Tuning a nanobody against a Grimontia GST N-terminal domain

How can a binder cover hydrophobic side chains when they sit among charged ones that prefer to stay in water? That is the problem posed by a mostly helical site on the GST N-terminal domain-containing protein of Grimontia sp. AD028, where leucine, alanine and methionine lie beside lysine and arginine. The binder is a nanobody (VHH). All the structures and binding outcomes here come from computation, and none has been measured.

Target sequence, possibly one domain of the protein: MNKIFKNAGLMPSKTIHTKKGRSMPELNAHNLYHKNYCPFCLKVRAALKMMNLDVALVDVGADREAYQELVTEGGRGMVPCLRIEHDDGTVEWMYESDDIIEYFEENFAK

Starting nanobody: QVQLQESGGGLVQAGGSLRLSCAASGNTRSLVVMGWYRQAPGKEREFVAAIFRDGEAHYADSVKGRFTISRDNAKNTVYLQMNSLKPEDTAVYYCASILYGYWGQGTQVTVSS

Structure prediction before any mutation:
Amino acid sequence: MNKIFKNAGLMPSKTIHTKKGRSMPELNAHNLYHKNYCPFCLKVRAALKMMNLDVALVDVGADREAYQELVTEGGRGMVPCLRIEHDDGTVEWMYESDDIIEYFEENFAK
Amino acid sequence: QVQLQESGGGLVQAGGSLRLSCAASGNTRSLVVMGWYRQAPGKEREFVAAIFRDGEAHYADSVKGRFTISRDNAKNTVYLQMNSLKPEDTAVYYCASILYGYWGQGTQVTVSS
């Protein structure tokens, strides 16, 4: 009989205040990986301007090291891709222009 | 909703110039990024140029240095100045509101050799 699964480590499933509605990362913890004439990248940038959000841009067409990072850490060399650095130090890579737009609409737009 | 109307297409000899216009009406406050696309017969529609409301412009490599996109926000009009035209530029040119996916009806550009 396994009375104790402390430090089993896989599923801290209780309702401790882990912030699963975890603190929204500050806007400056976001970086949009893009190429200048990529149509889907332009769509995201237009949406951000419409929301009056100033998100840092990383041009993977001009910055080889940024492209390498996108491939190795994000898993795919596709743009647009949003890099989100969470307060706990984890990094999320969000692909797909419509998902990125929805993310900003839901979490940062008034 | 936004309505887009292109004009300025036509027939021109290689090396010539044309200026396309795209007049926008309706909810023009949403025209943050406007662009030009083109479609040659039997090919997919391809990006040509885009311009943000603040004047920042981007171009496809195939037209960079030859085409210039500009906009007049007071007139809600976007322009594409096409210089040094080549037969490969022959296509229907479409104006687009990139964020919302609104398209004009297109204007034919034909460049003869």
């Amino acid at each position: 009989m396994n009375k104790i699964f402390k430090n089993a480590g896989l599923m801290p499933s209780k309702t401790i205040h882990t912030k699963k509605g975890r603190s929204m990362p500050e806007l400056n913890a976001h970086n949009l990986y893009h190429k200048n004439y990529c149509p889907f990248c332009l769509k995201v940038r237009a949406a951000l301007k419409m929301m009056n959000l100033d998100v840092a841009l990383v041009d993977v067409g001009a910055d080889r090291e940024a492209y390498q990072e996108l491939v190795t850490e994000g898993g795919r060399g596709m743009v647009p891709c949003l890099r989100i650095e969470h307060d706990d130090g984890t990094v999320e890579w969000m692909y797909e222009s419509d998902d990125i737009i929805e993310y900003f609409e839901e979490n940062f737009a008034k | 909703q936004v309505q887009l109307q292109e004009s300025g297409g036509g027939l021109v000899q290689a090396g010539g110039s044309l200026r396309l216009s795209c007049a926008a009406s309706g909810n023009t406050r949403s025209l943050v990024v406007m662009g030009w696309y083109r479609q040659a017969p039997g090919k997919e529609r391809e990006f040509v140029a885009a311009i943000f409301r603040d004047g920042e412009a981007h171009y496809a490599d195939s037209v960079k240095g030859r085409f210039t996109i500009s906009r007049d926000n007071a007139k809600n009009t976007v322009y594409l100045q096409m210089n040094s035209l080549k037969p490969e530029d022959t296509a229907v040119y479409y104006c687009a509101s990139i964020l919302y996916g609104y398209w004009g009806q297109g204007t034919q550009v034909t460049v003869s050799s």

Residues are numbered sequentially along each chain, not by an antibody scheme. Every mutation is in the nanobody, and each round is compared with the parent sequence, meaning the best design so far.

Q: Round 1 makes p.His58Gln in CDR2. What is the effect?

A: The mutation is predicted to be tolerated, with no real change, and the parent sequence stays. His58 lies against the target's Asn36 and Leu42 and hydrogen-bonds to the Asn36 backbone and to Arg45. Glutamine gives up those bonds and rests against target Asn36 and Tyr37. Elsewhere, some hydrophobic contacts loosen while the binder's Glu56 gains a salt bridge to target Lys49. The histidine's hydrogen bonds therefore seem dispensable.

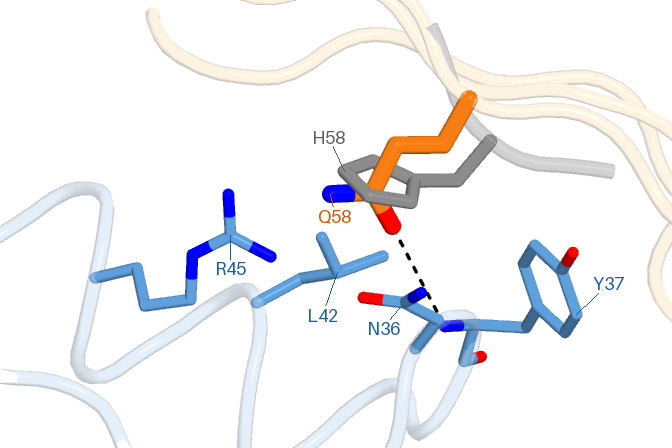
Close-up of p.His58Gln, with the old side chain in gray, the new one in orange and target Asn36, Tyr37, Leu42 and Arg45 in blue. The close-ups each come from a single predicted structure, whose polar contacts are dashed; the text counts only contacts that most of the models share.

Q: How does p.Glu56Lys, also in CDR2, fare in round 2?

A: It is predicted to be damaging and is dropped. Glu56 forms a salt bridge with target Arg45, whereas the lysine variant cannot be placed reliably on the target. The likely reason is that an attraction has been replaced by a positive charge facing another positive charge.

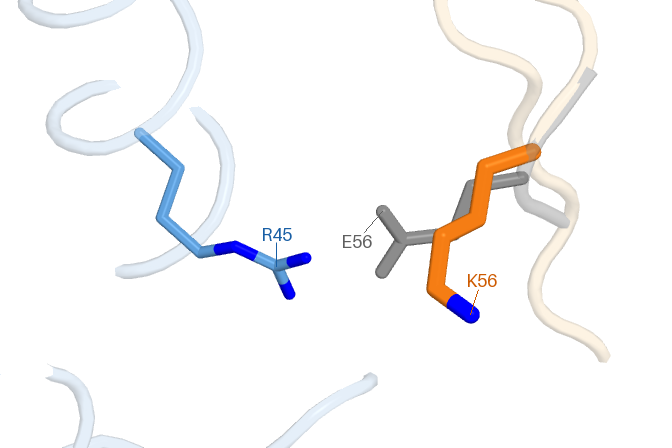
Close-up of p.Glu56Lys with target Arg45.

Q: Round 3 tries p.Arg53Lys in the same loop. What follows?

A: This swap is predicted to be tolerated, leaving things much as they were, so the parent sequence is retained. Neither side chain makes lasting contact with the target. The charge is also preserved, so the interface probably has little to respond to.

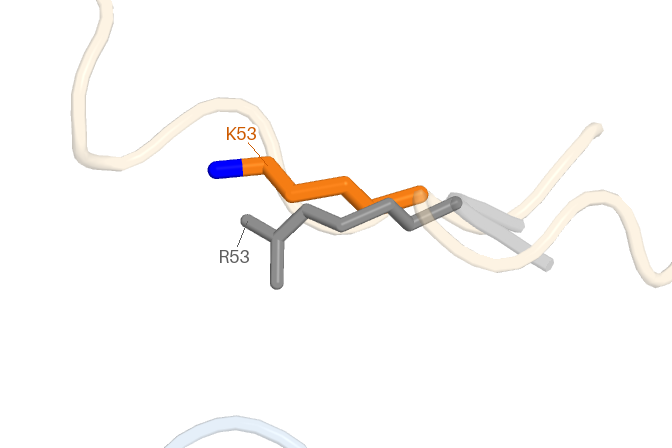
Close-up of p.Arg53Lys, with no target residue near enough to be drawn.

Q: What does p.Phe52His in CDR2 do in round 4?

A: Histidine here is predicted to be damaging, and Phe52 stays. The phenyl ring lies against target Leu42, Arg45 and Lys49, while the variant has no dependable modelled position. Arginine and lysine have long hydrocarbon stems beneath their charged tips, and a smaller, more polar ring probably suits those stems and the leucine less well.

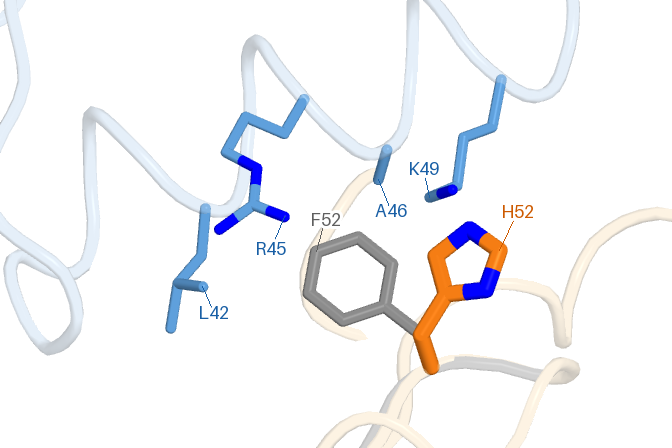
Close-up of p.Phe52His, with the variant laid onto the earlier design's pose beside target Leu42, Arg45, Ala46 and Lys49.

Q: Round 5 introduces p.Val33Leu in CDR1. How does it compare?

A: It is predicted to be strongly advantageous and becomes the parent sequence. Valine meets only target Ala46, but leucine, one carbon longer, reaches Leu42 as well. The binder's Phe47 now also meets target Pro39, and its Phe52 meets Ala46. Some contacts go, including the hydrogen bond from binder His58 to target Arg45 and the packing of binder Ile98 against Leu42. Leucine plausibly fills the space over the target helix more completely, outweighing those losses.

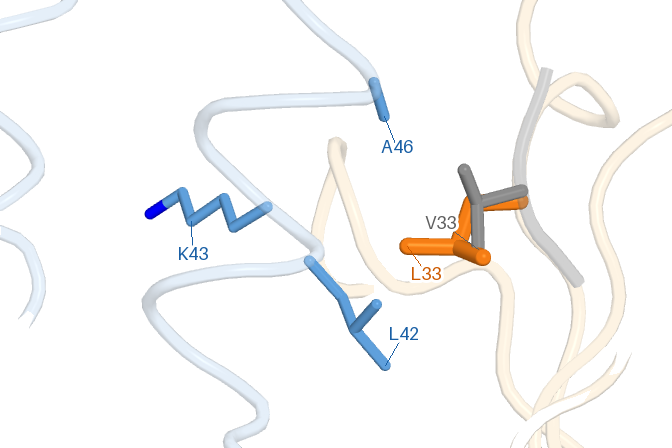
Close-up of p.Val33Leu with target Leu42, Lys43 and Ala46.

Q: Round 6 changes a residue in each CDR with p.Arg29Lys/p.Tyr59Leu/p.Tyr100Asp. What is the result?

A: The set is predicted to be damaging and is discarded. Arg29 and Tyr100 only graze target Met50, and their replacements make no stable contact. Position 59 brushes target Tyr37 both before and after. The binder's Val32 and Asp61 even gain contacts, with target Ala46 and Tyr37 respectively. These small shifts do not explain the decline, and no single mutation can be blamed.

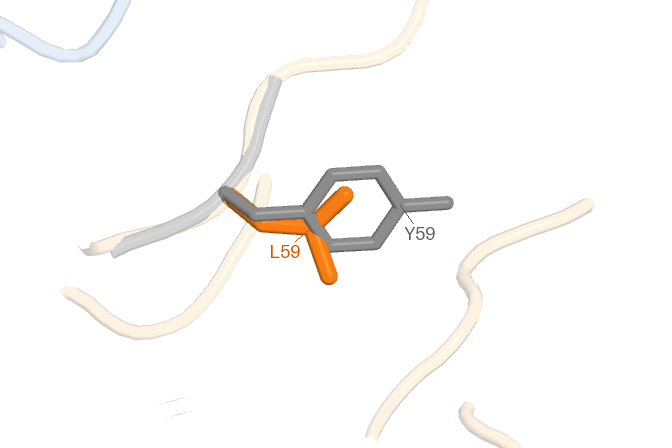
Close-up of p.Tyr59Leu, with no target residue within drawing range.

Q: In round 7, CDR3 receives p.Leu99Phe. How does the design respond?

A: The mutation is predicted to be damaging, so leucine remains. In this parent sequence, Leu99 sits against target Lys43, Ala46 and Ala47. Phenylalanine keeps Lys43 and Ala47 but trades Ala46 for Met50, and the binder's Glu56 picks up a salt bridge to target Lys49. Alanines leave a shallow surface on a helix, and a broad, rigid ring may follow it less closely than leucine does.

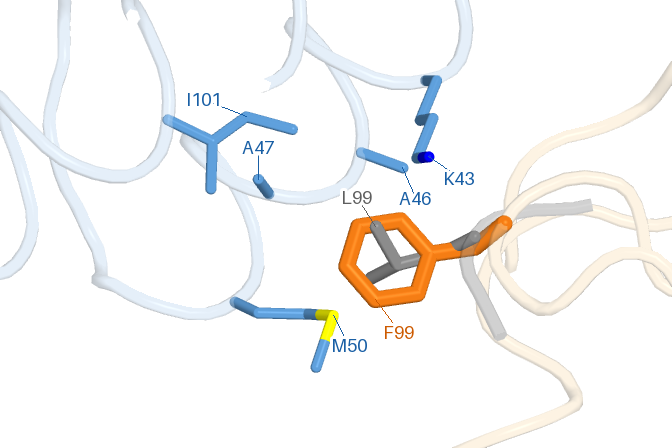
Close-up of p.Leu99Phe with target Lys43, Ala46, Ala47, Met50 and Ile101.

Q: What comes of p.Leu33Ile/p.Ile98Phe/p.Leu99Ile, spanning CDR1 and CDR3, in round 8?

A: Together they are predicted to be severely damaging, and none is kept. In the parent sequence, Leu33 and Leu99 cover the target helix from Leu42 to Ala47, while Ile98 skims target Pro39. No trustworthy binding arrangement emerges for the variant. All the replacements are hydrophobic, which suggests a problem of shape, though this round cannot locate it.

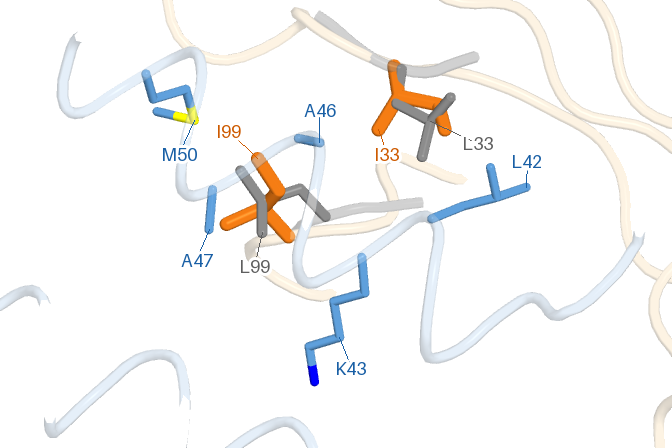
Close-up of p.Leu99Ile and p.Leu33Ile with target Leu42, Lys43, Ala46, Ala47 and Met50.

Q: Round 9 takes p.Leu99Ile on its own. What happens?

A: Alone, it too is predicted to be severely damaging, and the parent sequence stands. Isoleucine keeps target Ala46 and adds Met50, which the binder's Tyr100 now also contacts, but it loses Lys43 and Ala47. Isoleucine branches closer to the backbone than leucine, and in this parent sequence that shape may fit the helix poorly. This mutation could account for the result of round 8, so the other two mutations there remain unjudged.

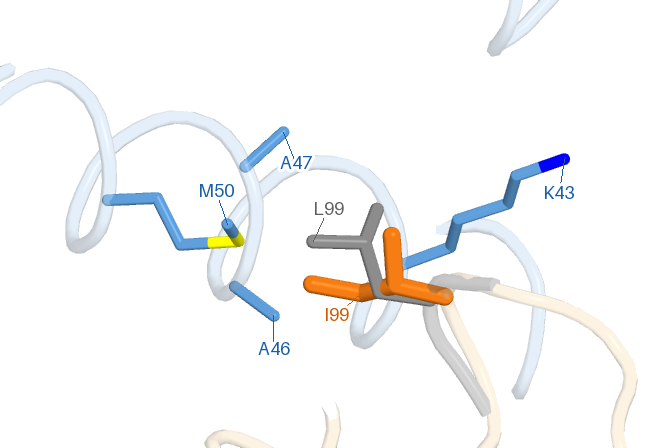
Close-up of p.Leu99Ile with target Lys43, Ala46, Ala47 and Met50.

Q: Round 10 combines p.Tyr59Ser/p.Tyr100Val/p.Gly101Asp in CDR2 and CDR3. Where does that leave the design?

A: The combination is predicted to be advantageous, and all three mutations enter the parent sequence. Ser59 brushes target Tyr37 as the tyrosine did, Val100 loses a faint touch with target Met50, and position 101 has no persistent contact before or after. The binder's Val32 regains target Ala46, but that also happens in round 6. The contacts do not account for the gain, which belongs to the set as a whole.

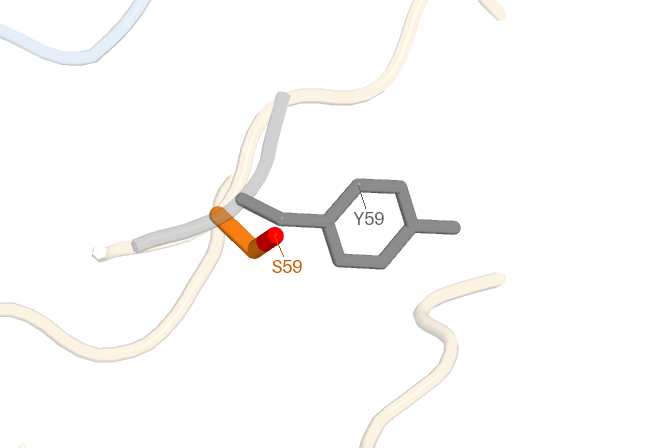
Close-up of p.Tyr59Ser, with no target residue close enough to appear.

Q: How does p.Val32Tyr in CDR1 play out in round 11?

A: Tyrosine is predicted to be advantageous and is carried forward. It meets the same target residues as valine, namely Ala46, Lys49 and Met50, but its ring probably covers more of their surface. Around it, the binder's framework Tyr37 reaches target Pro39, Glu56 adds a salt bridge to target Lys49, and Leu99 gains target Lys43 while releasing Ala47. Some of the benefit may come from this wider adjustment.

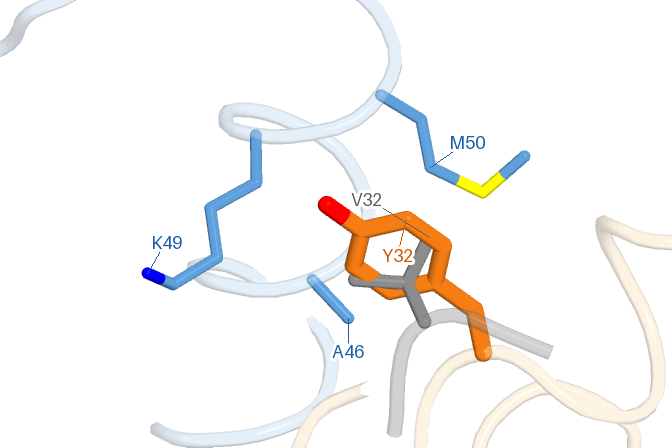
Close-up of p.Val32Tyr with target Ala46, Lys49 and Met50.

Q: Round 12 applies p.Leu33Met/p.Ala50Gln/p.Ile98Val across the CDRs. What is the verdict?

A: This trio is predicted to be highly damaging and is set aside. In the parent sequence, Leu33 rests against target Leu42 and Ala46, Ala50 lightly touches Leu42, and Ile98 skims Pro39 and Lys43. The variant yields no reliable model of the complex. A larger, polar glutamine might crowd target Leu42, or methionine might fit less snugly than leucine, but the effects cannot be separated.

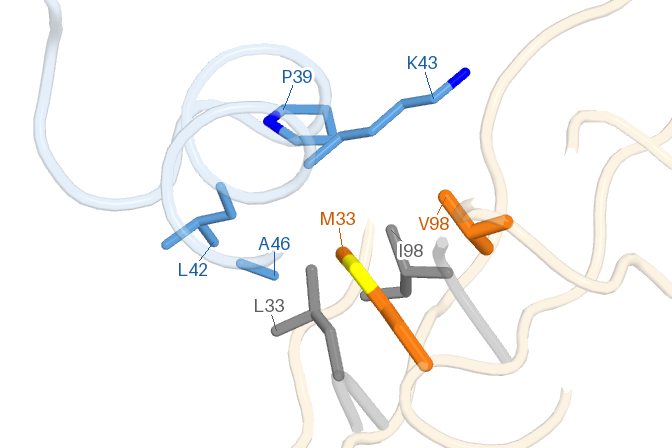
Close-up of p.Leu33Met and p.Ile98Val with target Pro39, Leu42, Lys43 and Ala46.

Q: What does p.Tyr32Pro in CDR1 bring in round 13?

A: Proline is predicted to be damaging, so Tyr32 stays. It still meets target Ala46 and Met50 but no longer reaches Lys49. The binder also loses the Glu56 salt bridge to Lys49 and the contacts of its Arg29 and Tyr37 with target Met50 and Pro39. A hydrogen bond from binder His58 to the target's Asn36 backbone and a Leu99 contact with target Ala47 apparently do not compensate. Valine, tyrosine and proline together suggest that broader coverage helps here, although proline may also distort the loop.

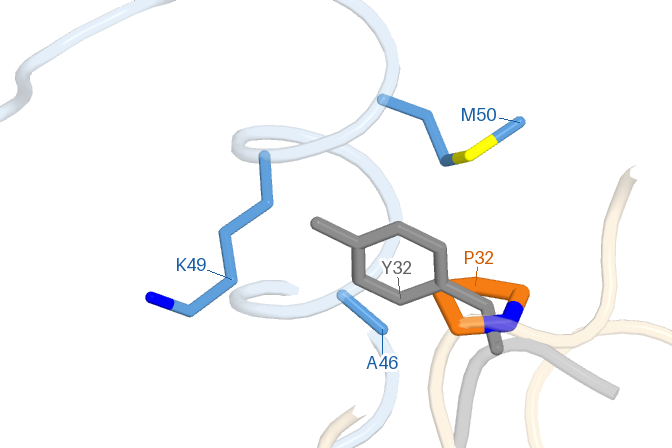
Close-up of p.Tyr32Pro with target Ala46, Lys49 and Met50.

Q: Round 14 tests p.Tyr32Phe/p.Leu33Phe/p.Ile98Val in CDR1 and CDR3. How do they do?

A: They are predicted to be severely damaging, and the parent sequence is unchanged. Tyr32 and Leu33 jointly cover target Leu42, Ala46, Lys49 and Met50, with Ile98 at the fringe, but the variant's position on the target is too uncertain to read contacts from. A ring at position 33 may be too bulky. However, the lost hydroxyl at 32 and the valine at 98, shared with round 12, are also possible causes.

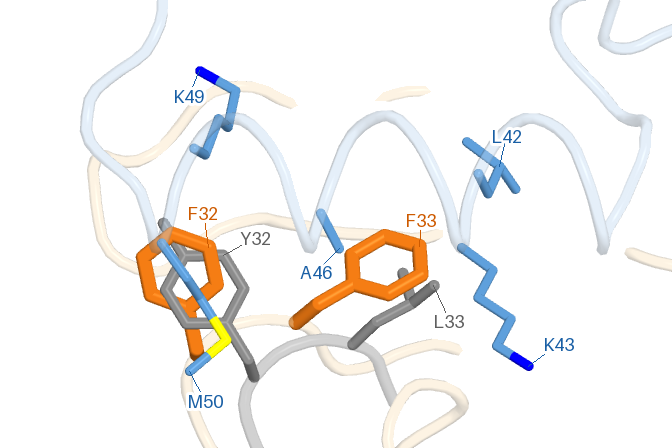
Close-up of p.Tyr32Phe and p.Leu33Phe with target Leu42, Lys43, Ala46, Lys49 and Met50.

Q: What is the effect of p.Glu56Asp/p.Ile98Leu/p.Asp101Ala, in CDR2 and CDR3, in round 15?

A: The set is predicted to be damaging and is not adopted. Glu56 pairs with both Arg45 and Lys49 of the target, while the shorter aspartate holds only Arg45. Asp101 forms a salt bridge with target Lys43 in the current parent sequence, and alanine removes it. Leu98 sits more firmly against target Pro39 than isoleucine does. Lost charge pairing is a reasonable explanation, though no mutation is isolated.

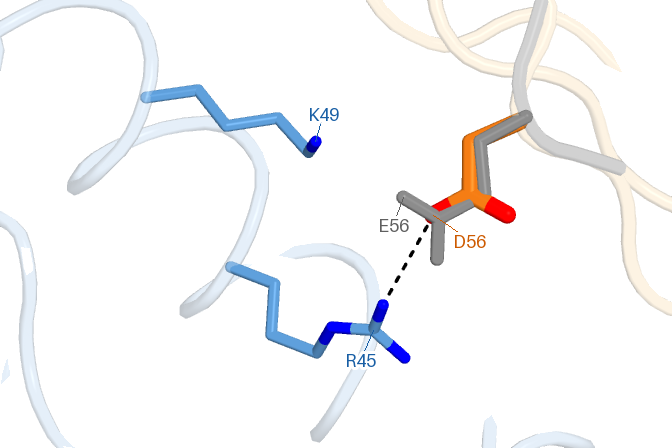
Close-up of p.Glu56Asp with target Arg45 and Lys49.

Q: Round 16 makes p.Leu99Ile in the current parent sequence. What is the outcome?

A: Here it is predicted to be tolerated, with no clear gain or loss, so leucine is retained. Leu99 lies against target Lys43, whereas isoleucine only grazes Lys43, Ala46 and Met50, and the binder's Asp101 loses its salt bridge to Lys43. The contacts do not fully explain the contrast with round 9. Leu99 covers less of the helix in this parent sequence, so perhaps less depends on its shape.

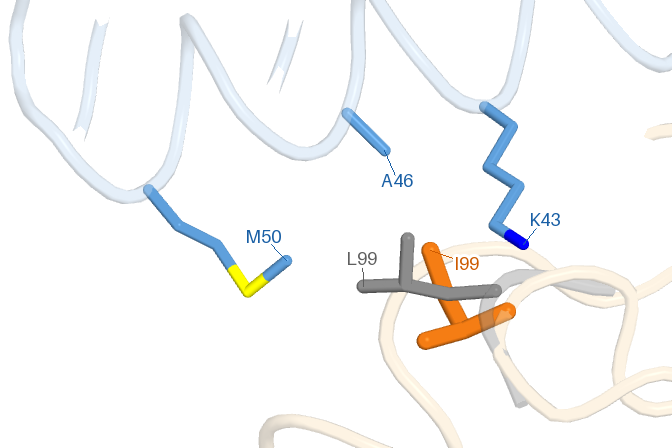
Close-up of p.Leu99Ile with target Lys43, Ala46 and Met50.

The best design overall is the one from round 11, carrying p.Val32Tyr/p.Val33Leu/p.Tyr59Ser/p.Tyr100Val/p.Gly101Asp. It is predicted to be far better than the starting nanobody, and its interface is modelled with confidence.

Final nanobody: QVQLQESGGGLVQAGGSLRLSCAASGNTRSLYLMGWYRQAPGKEREFVAAIFRDGEAHSADSVKGRFTISRDNAKNTVYLQMNSLKPEDTAVYYCASILVDYWGQGTQVTVSS

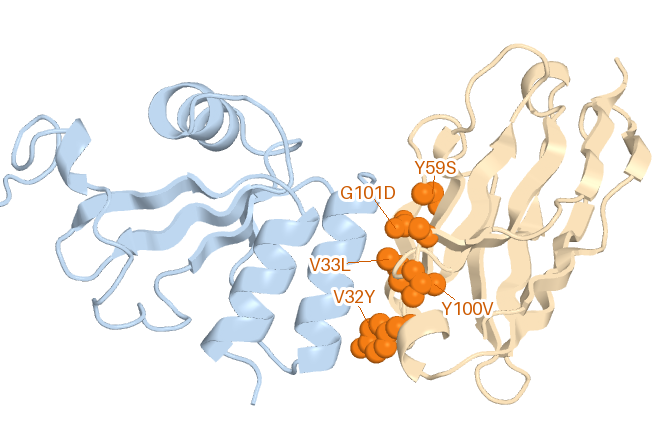
The whole final complex, with the target in pale blue, the binder in pale orange and the side chains that differ from the start as orange spheres.

For this target, the predictions favor well-fitted hydrophobic cover along its helix. In the binder, that means leucine at 33 over target Leu42 and Ala46, tyrosine at 32 over Ala46, Lys49 and Met50, and phenylalanine at 52 across Leu42, Ala46 and the stems of Arg45 and Lys49. Leucine is the safest choice at 99, beside target Lys43. The binder's framework Tyr37 and Phe47 extend the cover to target Pro39.

The modelled interface also pairs the target's positive charges with binder acids: Glu56 with Arg45 and Lys49, Asp54 with Lys49, and Asp101 with Lys43. Of these, only Glu56 is tested alone. Binder positions 53 and 58 accept the conservative changes tried.

The predictions argue against lysine at binder position 56, histidine at 52, proline at 32 and phenylalanine at 99, and they advise caution with combined changes that replace Leu33. Isoleucine at 99 ranges from tolerated to severely damaging, so a substitution is best judged in the sequence that will carry it.